# Single replacements in a nanobody modelled against a Terasakiella HPt domain-containing protein

The target is an HPt domain-containing protein from Terasakiella.

Target sequence: MTDQSEMLEKLKLLRERFTQRLKDTHTEISTWSGNSHITALIEICHKLAGTAGTYGYGELSVEMKTLELQLIDIKDQDLTDEQALTLYKKAEETIKNALK

Starting nanobody, numbered sequentially along the chain: EVQLLESGGGLVQPGGSLRLSCAASGFTFSSAGMSWVRQAPGKGPEWVSGIDGLKGWTYYARSVEGRFTISRDNSKNTLYLQMNSLRAEDTAVYYCAKDKTQFSVFGNARSAHRGQGTLVTVSS

A model of the two together, with the target as the first chain:
Amino acid sequence: MTDQSEMLEKLKLLRERFTQRLKDTHTEISTWSGNSHITALIEICHKLAGTAGTYGYGELSVEMKTLELQLIDIKDQDLTDEQALTLYKKAEETIKNALK
Amino acid sequence: EVQLLESGGGLVQPGGSLRLSCAASGFTFSSAGMSWVRQAPGKGPEWVSGIDGLKGWTYYARSVEGRFTISRDNSKNTLYLQMNSLRAEDTAVYYCAKDKTQFSVFGNARSAHRGQGTLVTVSS
């Protein structure tokens, strides 16, 4: 049916836009160093957790919520640069795995 | 009462392997964040690895990533650290620590919930 075909094409386009957003987010996180990006990472995880399921990334949505809660729990600790980098790396890996 | 008992330490040559164990009791092990922390002679404590109590996600200090593997067996209330490709700088007392929450993976020497430790010596 014409309406069903149009809806499927719209969903494909929205998913492709979201996929590009994931790629851009992965690239941004990959540039981070030091321990100053934890709050920005929380915001990224929060937004992805809220939106990824809509675009067919349901597992990513759950994983981003888990990481968001973990980051909120530990944000007030005196994190070393190394500890922060391992958290950034977890987020990068999670996004990369969703793109595979 | 939280109780943690580390074991499996010993003397090993560089390049060798050891597996540390931590027997846990007095808390719900399966939902606890857990960590390994080490303290070399004359140095402050250093976080080595953590595993969360929610998804079992693992985290590693850069100095051990690729060489060490943290794992848990919830049926035995036991945390493990498999240490491969050991180096002289890995020489330390290794402590198992219960983290504050199920999300926390960065234990430290200020944790009230750690064991007495097990000594690992890496020497020729």

Every structure and effect reported here rests on a computed prediction of the interface, not on measurement.

## 1. Y59Q

The replacement Y59Q, in CDR2 of the nanobody, is predicted to be strongly damaging. In the starting design, Y59 hydrogen-bonds to target Q70 and packs against Q70, L87 and K90, whereas the mutant cannot be placed reliably on the target. Glutamine can still form hydrogen bonds, so loss of the ring's packing surface is the likelier cause. The starting design remains the parent, the best design so far.

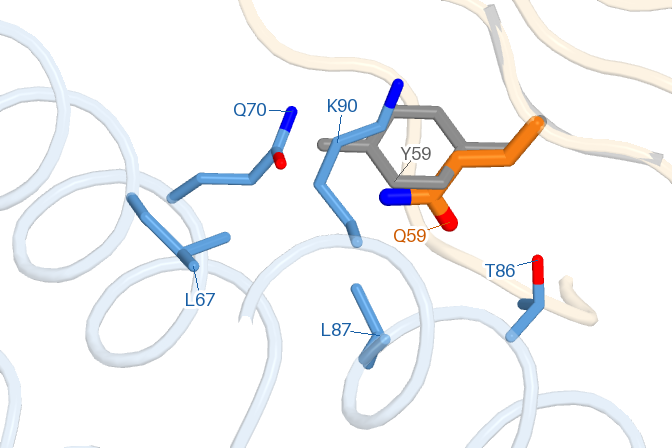
Y59Q laid onto the parent's pose, with the old side chain in gray, the new one in orange and target L67, Q70, T86, L87 and K90 in blue. These views use one predicted model apiece and draw its polar contacts as dashes; a bond that most other predictions lack is treated as absent in the text.

## 2. K55G

K55G, also in CDR2, gives a much poorer predicted binder and is discarded. The parent's lysine rests against target T66, but no dependable binding mode emerges for the mutant. Glycine removes both the side chain and its positive charge, and it may also loosen the loop.

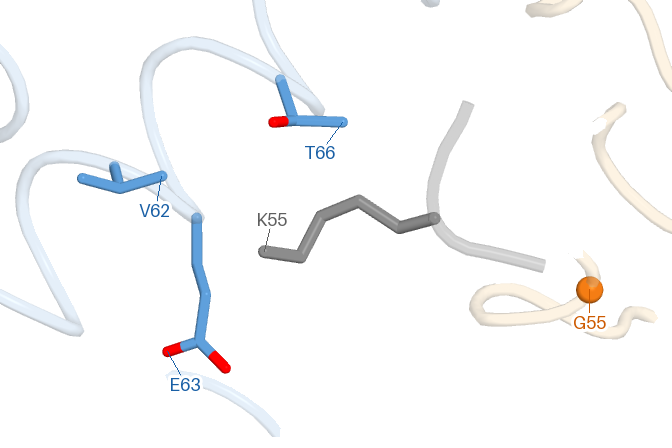
K55G superimposed on the parent's pose, beside target V62, E63 and T66.

## 3. T101L

In CDR3, T101L is predicted to be damaging, and threonine is retained. Binder T101 lies against target D73 and hydrogen-bonds to it, while the mutant's position on the target is uncertain. Leucine has no hydroxyl, and its larger nonpolar side chain is probably a poor neighbour for a carboxylate.

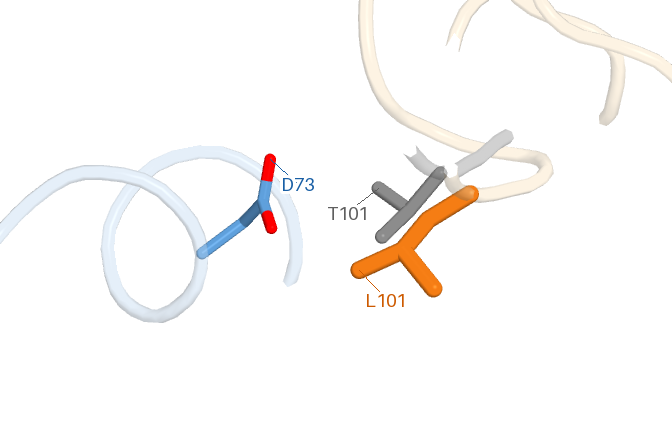
T101L shown with target D73.

## 4. Y59H

The Y59H mutant is a far poorer predicted binder than the parent and is set aside. It yields no trustworthy complex to compare with the tyrosine's contacts to target Q70, L87 and K90. Histidine is aromatic, but its smaller, more polar ring may be ill suited to the leucine and the aliphatic stretch of the lysine.

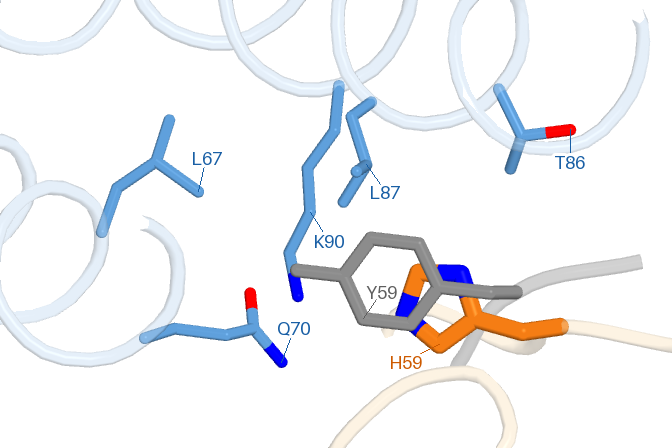
Y59H among target L67, Q70, T86, L87 and K90.

## 5. F106S

The CDR3 replacement F106S is predicted to be severely damaging, so the parent is unchanged. Binder F106 covers a largely hydrophobic patch formed by target I74, L79, Q83 and L87. With serine the nanobody has no convincing placement, plausibly because a small polar side chain leaves this patch uncovered.

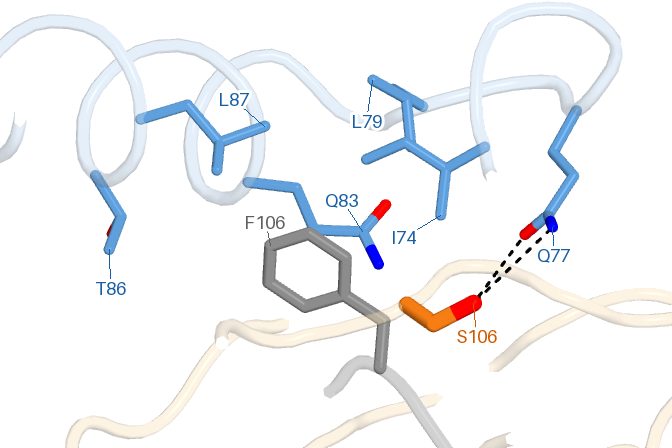
F106S with target I74, Q77, L79, Q83, T86 and L87.

## 6. K55R

K55R is predicted to be advantageous. Arginine preserves the lysine's packing against target T66 and adds a salt bridge to target E59. The charge is the same, so the gain probably comes from geometry: arginine reaches farther, and its guanidinium group offers several hydrogen-bond donors to a carboxylate. This mutant becomes the parent.

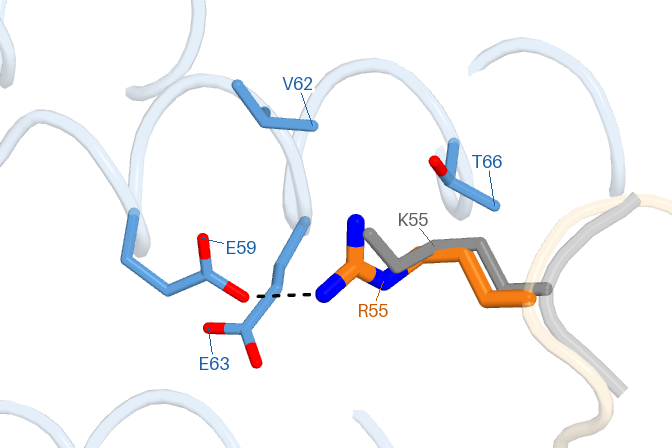
K55R next to target E59, V62, E63 and T66.

## 7. W57S

Introducing W57S into CDR2 produces a much poorer predicted binder, which is not carried forward. In the parent, the tryptophan spans target E63, T66, L67 and K90, but the mutant cannot be positioned with confidence. Serine has little of the indole's broad surface, and the lost packing is the likely explanation.

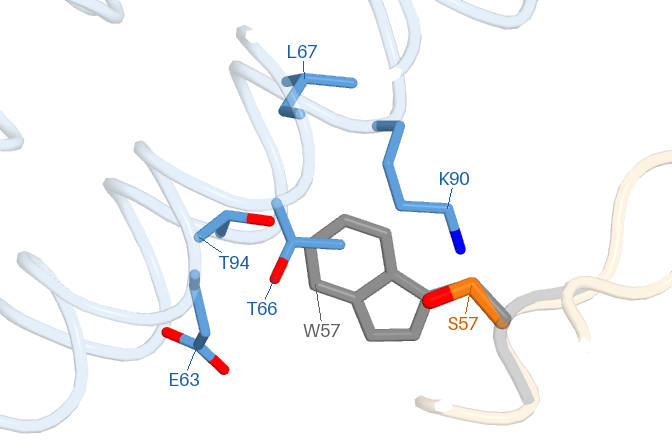
W57S overlaid on the parent's pose, with target E63, T66, L67, K90 and T94.

## 8. R55Y

R55Y is predicted to be highly damaging, and arginine stays. Binder R55 pairs with target E59 and leans on T66, whereas the tyrosine mutant has no well-defined bound arrangement. Tyrosine is large but uncharged, which suggests that bulk cannot substitute for a flexible, positive side chain beside this acidic part of the target.

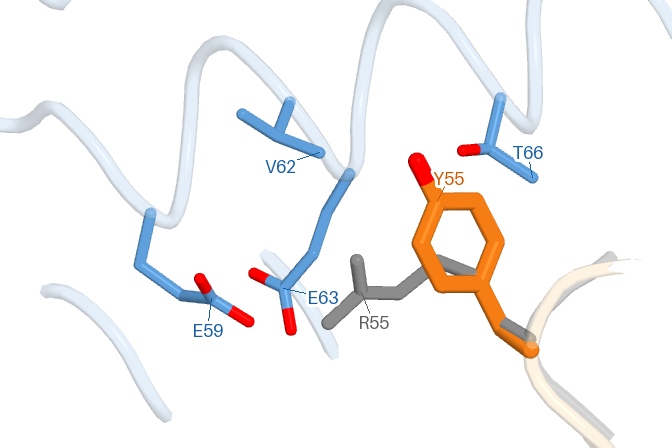
R55Y laid onto the parent's pose, near target E59, V62, E63 and T66.

## 9. F103Y

With F103Y in CDR3, the nanobody is a better predicted binder. Both phenylalanine and tyrosine pack against target L69, Q70 and D73, and both make a backbone hydrogen bond to Q70. The added hydroxyl has no evident new partner, so these contacts do not explain the gain. The parent now carries K55R+F103Y.

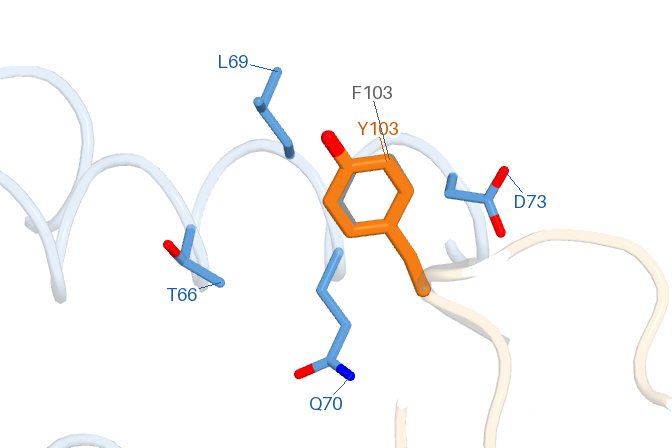
F103Y alongside target T66, L69, Q70 and D73.

## 10. F106L

F106L is predicted to be strongly damaging and is rejected. Phenylalanine touches target I74, L79, Q83 and L87, but leucine reaches only L87. Elsewhere in CDR3, binder T101 stops packing against target D73. Hydrophobic character alone appears insufficient here: the larger, flat ring may be needed to span the patch and to hold the rest of the loop in place.

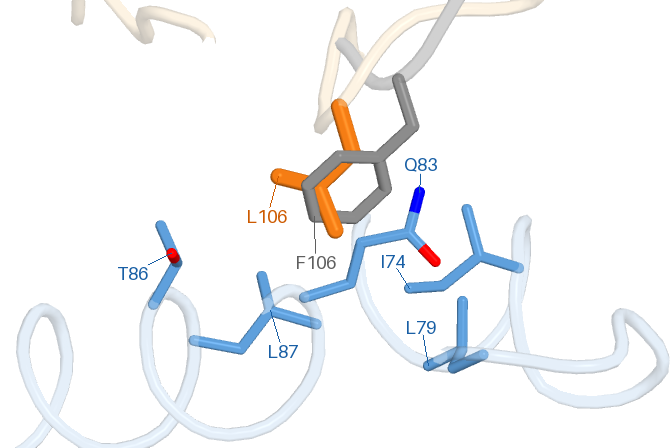
F106L with target I74, L79, Q83, T86 and L87.

## 11. R55H

R55H makes a far poorer predicted binder, leaving the parent as it is. In this parent, R55 forms salt bridges with both target E59 and E63 and packs against T66. Histidine keeps that packing and gains a hydrogen bond to T66, but the salt bridges disappear, and binder F106 loses contact with target L79. Shorter and mostly neutral, histidine apparently cannot make up for the missing charge pairs with its new bond.

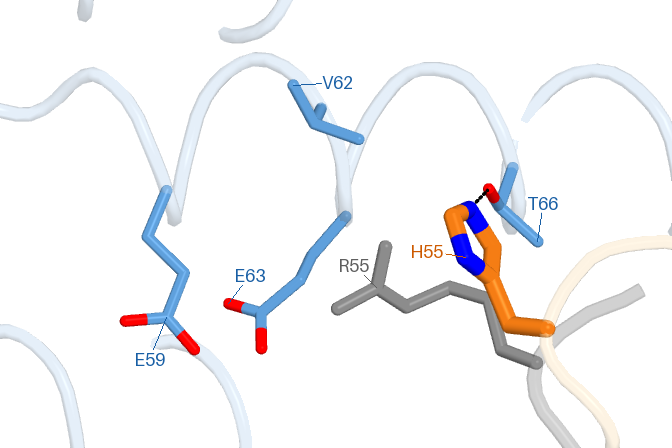
R55H beside target E59, V62, E63 and T66.

## 12. Y103S

The replacement Y103S is predicted to be damaging, and tyrosine is kept. Serine retains the backbone hydrogen bond and packing with target Q70, and it forms a new hydrogen bond to D73. However, it gives up the ring's packing against target L69 and D73. That aromatic surface seems to be worth more than the added polar contact.

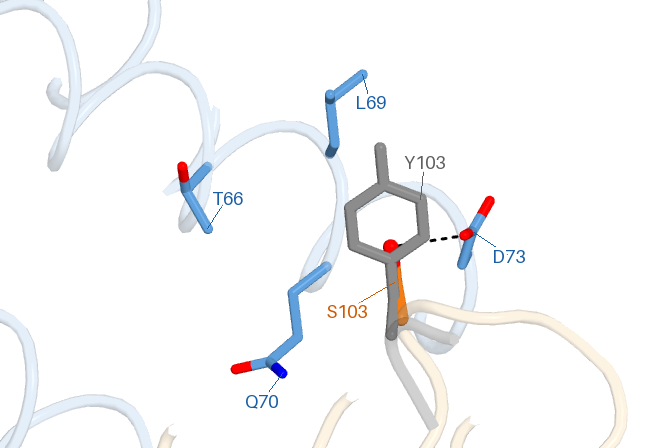
Y103S shown with target T66, L69, Q70 and D73.

## 13. R55G

The R55G mutant is a much poorer predicted binder and is dropped. Glycine makes no persistent contact with the target, so the salt bridges to E59 and E63 and the packing against T66 are all lost. Together with the other replacements at binder position 55, this points to a need for a long, positively charged side chain.

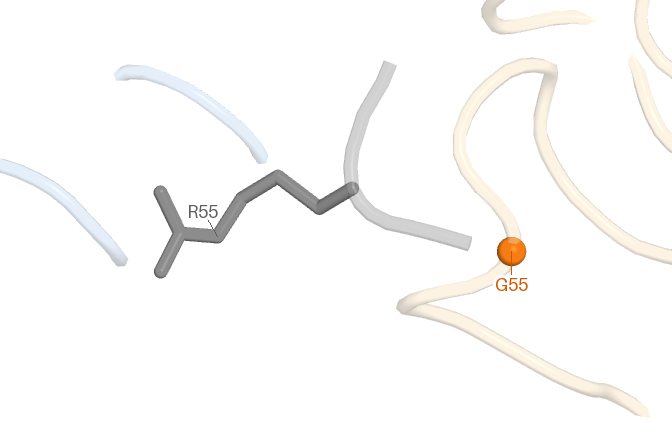
R55G with the parent laid onto the mutant's pose and no target residue near enough to be drawn.

## 14. Y59F

Y59F is predicted to be tolerated, with essentially no change, so the parent keeps its tyrosine. Phenylalanine loses the hydrogen bond to target Q70 but packs against T86, L87 and K90 just as tyrosine does in this parent. The hydroxyl therefore seems dispensable. Set against the glutamine and histidine mutants, the result suggests that the hydrophobic six-membered ring is what matters.

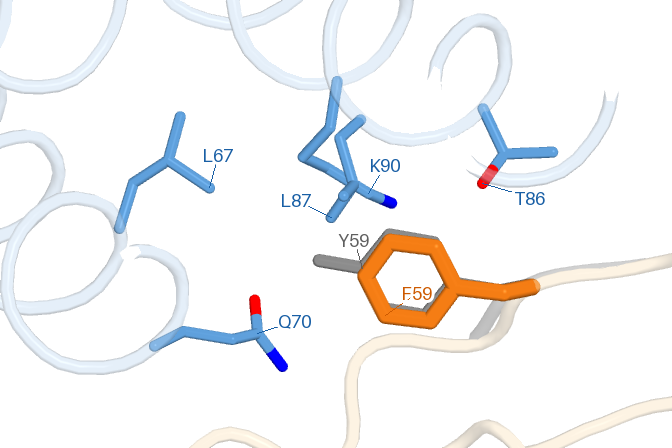
Y59F among target L67, Q70, T86, L87 and K90.

## 15. L54V

In CDR2, L54V is predicted to be advantageous. The parent's leucine only grazes target T66, whereas valine packs against it. Although valine is smaller, it branches closer to the backbone and may let this part of the loop sit more snugly on the target helix. The replacement is adopted, and the parent becomes L54V+K55R+F103Y.

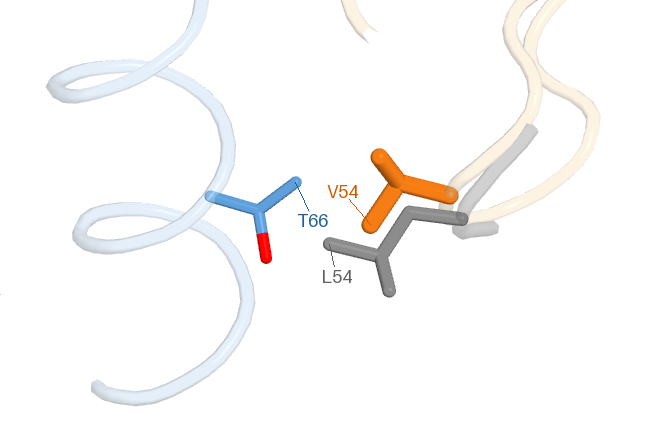
L54V next to target T66.

## 16. Y59H

Made in this new parent, Y59H is again predicted to be severely damaging and is not kept. Tyrosine hydrogen-bonds to target Q70 and lies against T86, L87 and K90, while the histidine mutant has no reliable placement. The gains elsewhere do not rescue it, which supports the inferred need for a larger, less polar ring at this position.

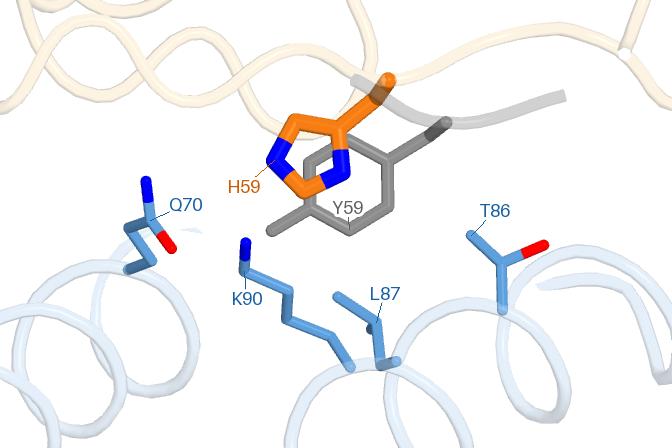
Y59H with target Q70, T86, L87 and K90.

## 17. A109L

The CDR3 replacement A109L is predicted to be tolerated, leaving the mutant about level with the parent. Neither alanine nor leucine makes a lasting contact with the target, which probably explains the indifference. A hydrogen bond from binder D52 to target Q70, also present in the starting design, reappears without evident benefit. The parent retains alanine.

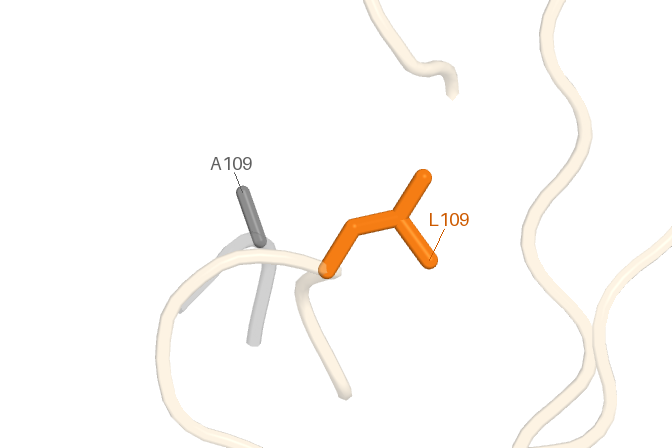
A109L, with no target residue close enough to be shown.

## Final design and preferences of the target

The best design overall carries L54V+K55R+F103Y. It is a far better predicted binder than the starting nanobody, and its interface is modelled with moderate confidence.

Final sequence: EVQLLESGGGLVQPGGSLRLSCAASGFTFSSAGMSWVRQAPGKGPEWVSGIDGVRGWTYYARSVEGRFTISRDNSKNTLYLQMNSLRAEDTAVYYCAKDKTQYSVFGNARSAHRGQGTLVTVSS

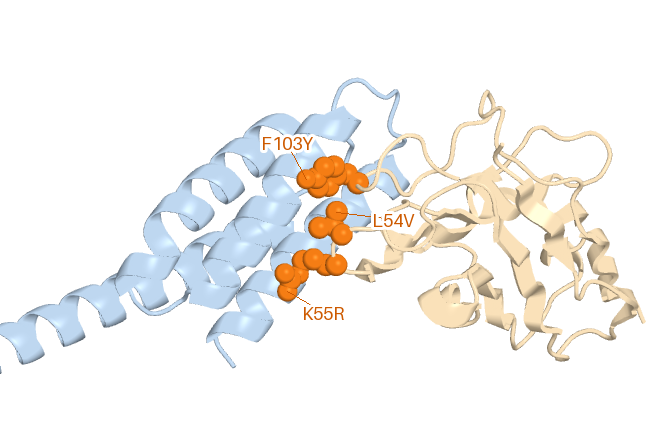
The final complex, with the target in pale blue, the binder in pale orange and the side chains of L54V+K55R+F103Y as orange spheres.

The predictions favor large aromatic side chains across this mostly helical site. Binder W57 covers target E63, T66, L67 and K90, and either tyrosine or phenylalanine at binder position 59 suits target T86, L87 and K90. In CDR3, F106 spans target I74, L79, Q83 and L87, while position 103 does best with tyrosine against target L69, Q70 and D73.

Beside target E59 and E63, they favor a long, positive side chain at binder position 55, with arginine ahead of lysine. Valine is preferred to leucine at binder position 54, next to target T66, and the polar binder T101 suits target D73. Binder W47, T58, R62, E65 and S104 also make modelled contacts, but their importance is untested.

The replacements to avoid, on these predictions, are serine at binder positions 57, 103 or 106, leucine at 101 or 106, glutamine or histidine at 59, and glycine, tyrosine or histidine at 55. In the mutants examined, a new hydrogen bond does not compensate for lost ring packing or lost salt bridges.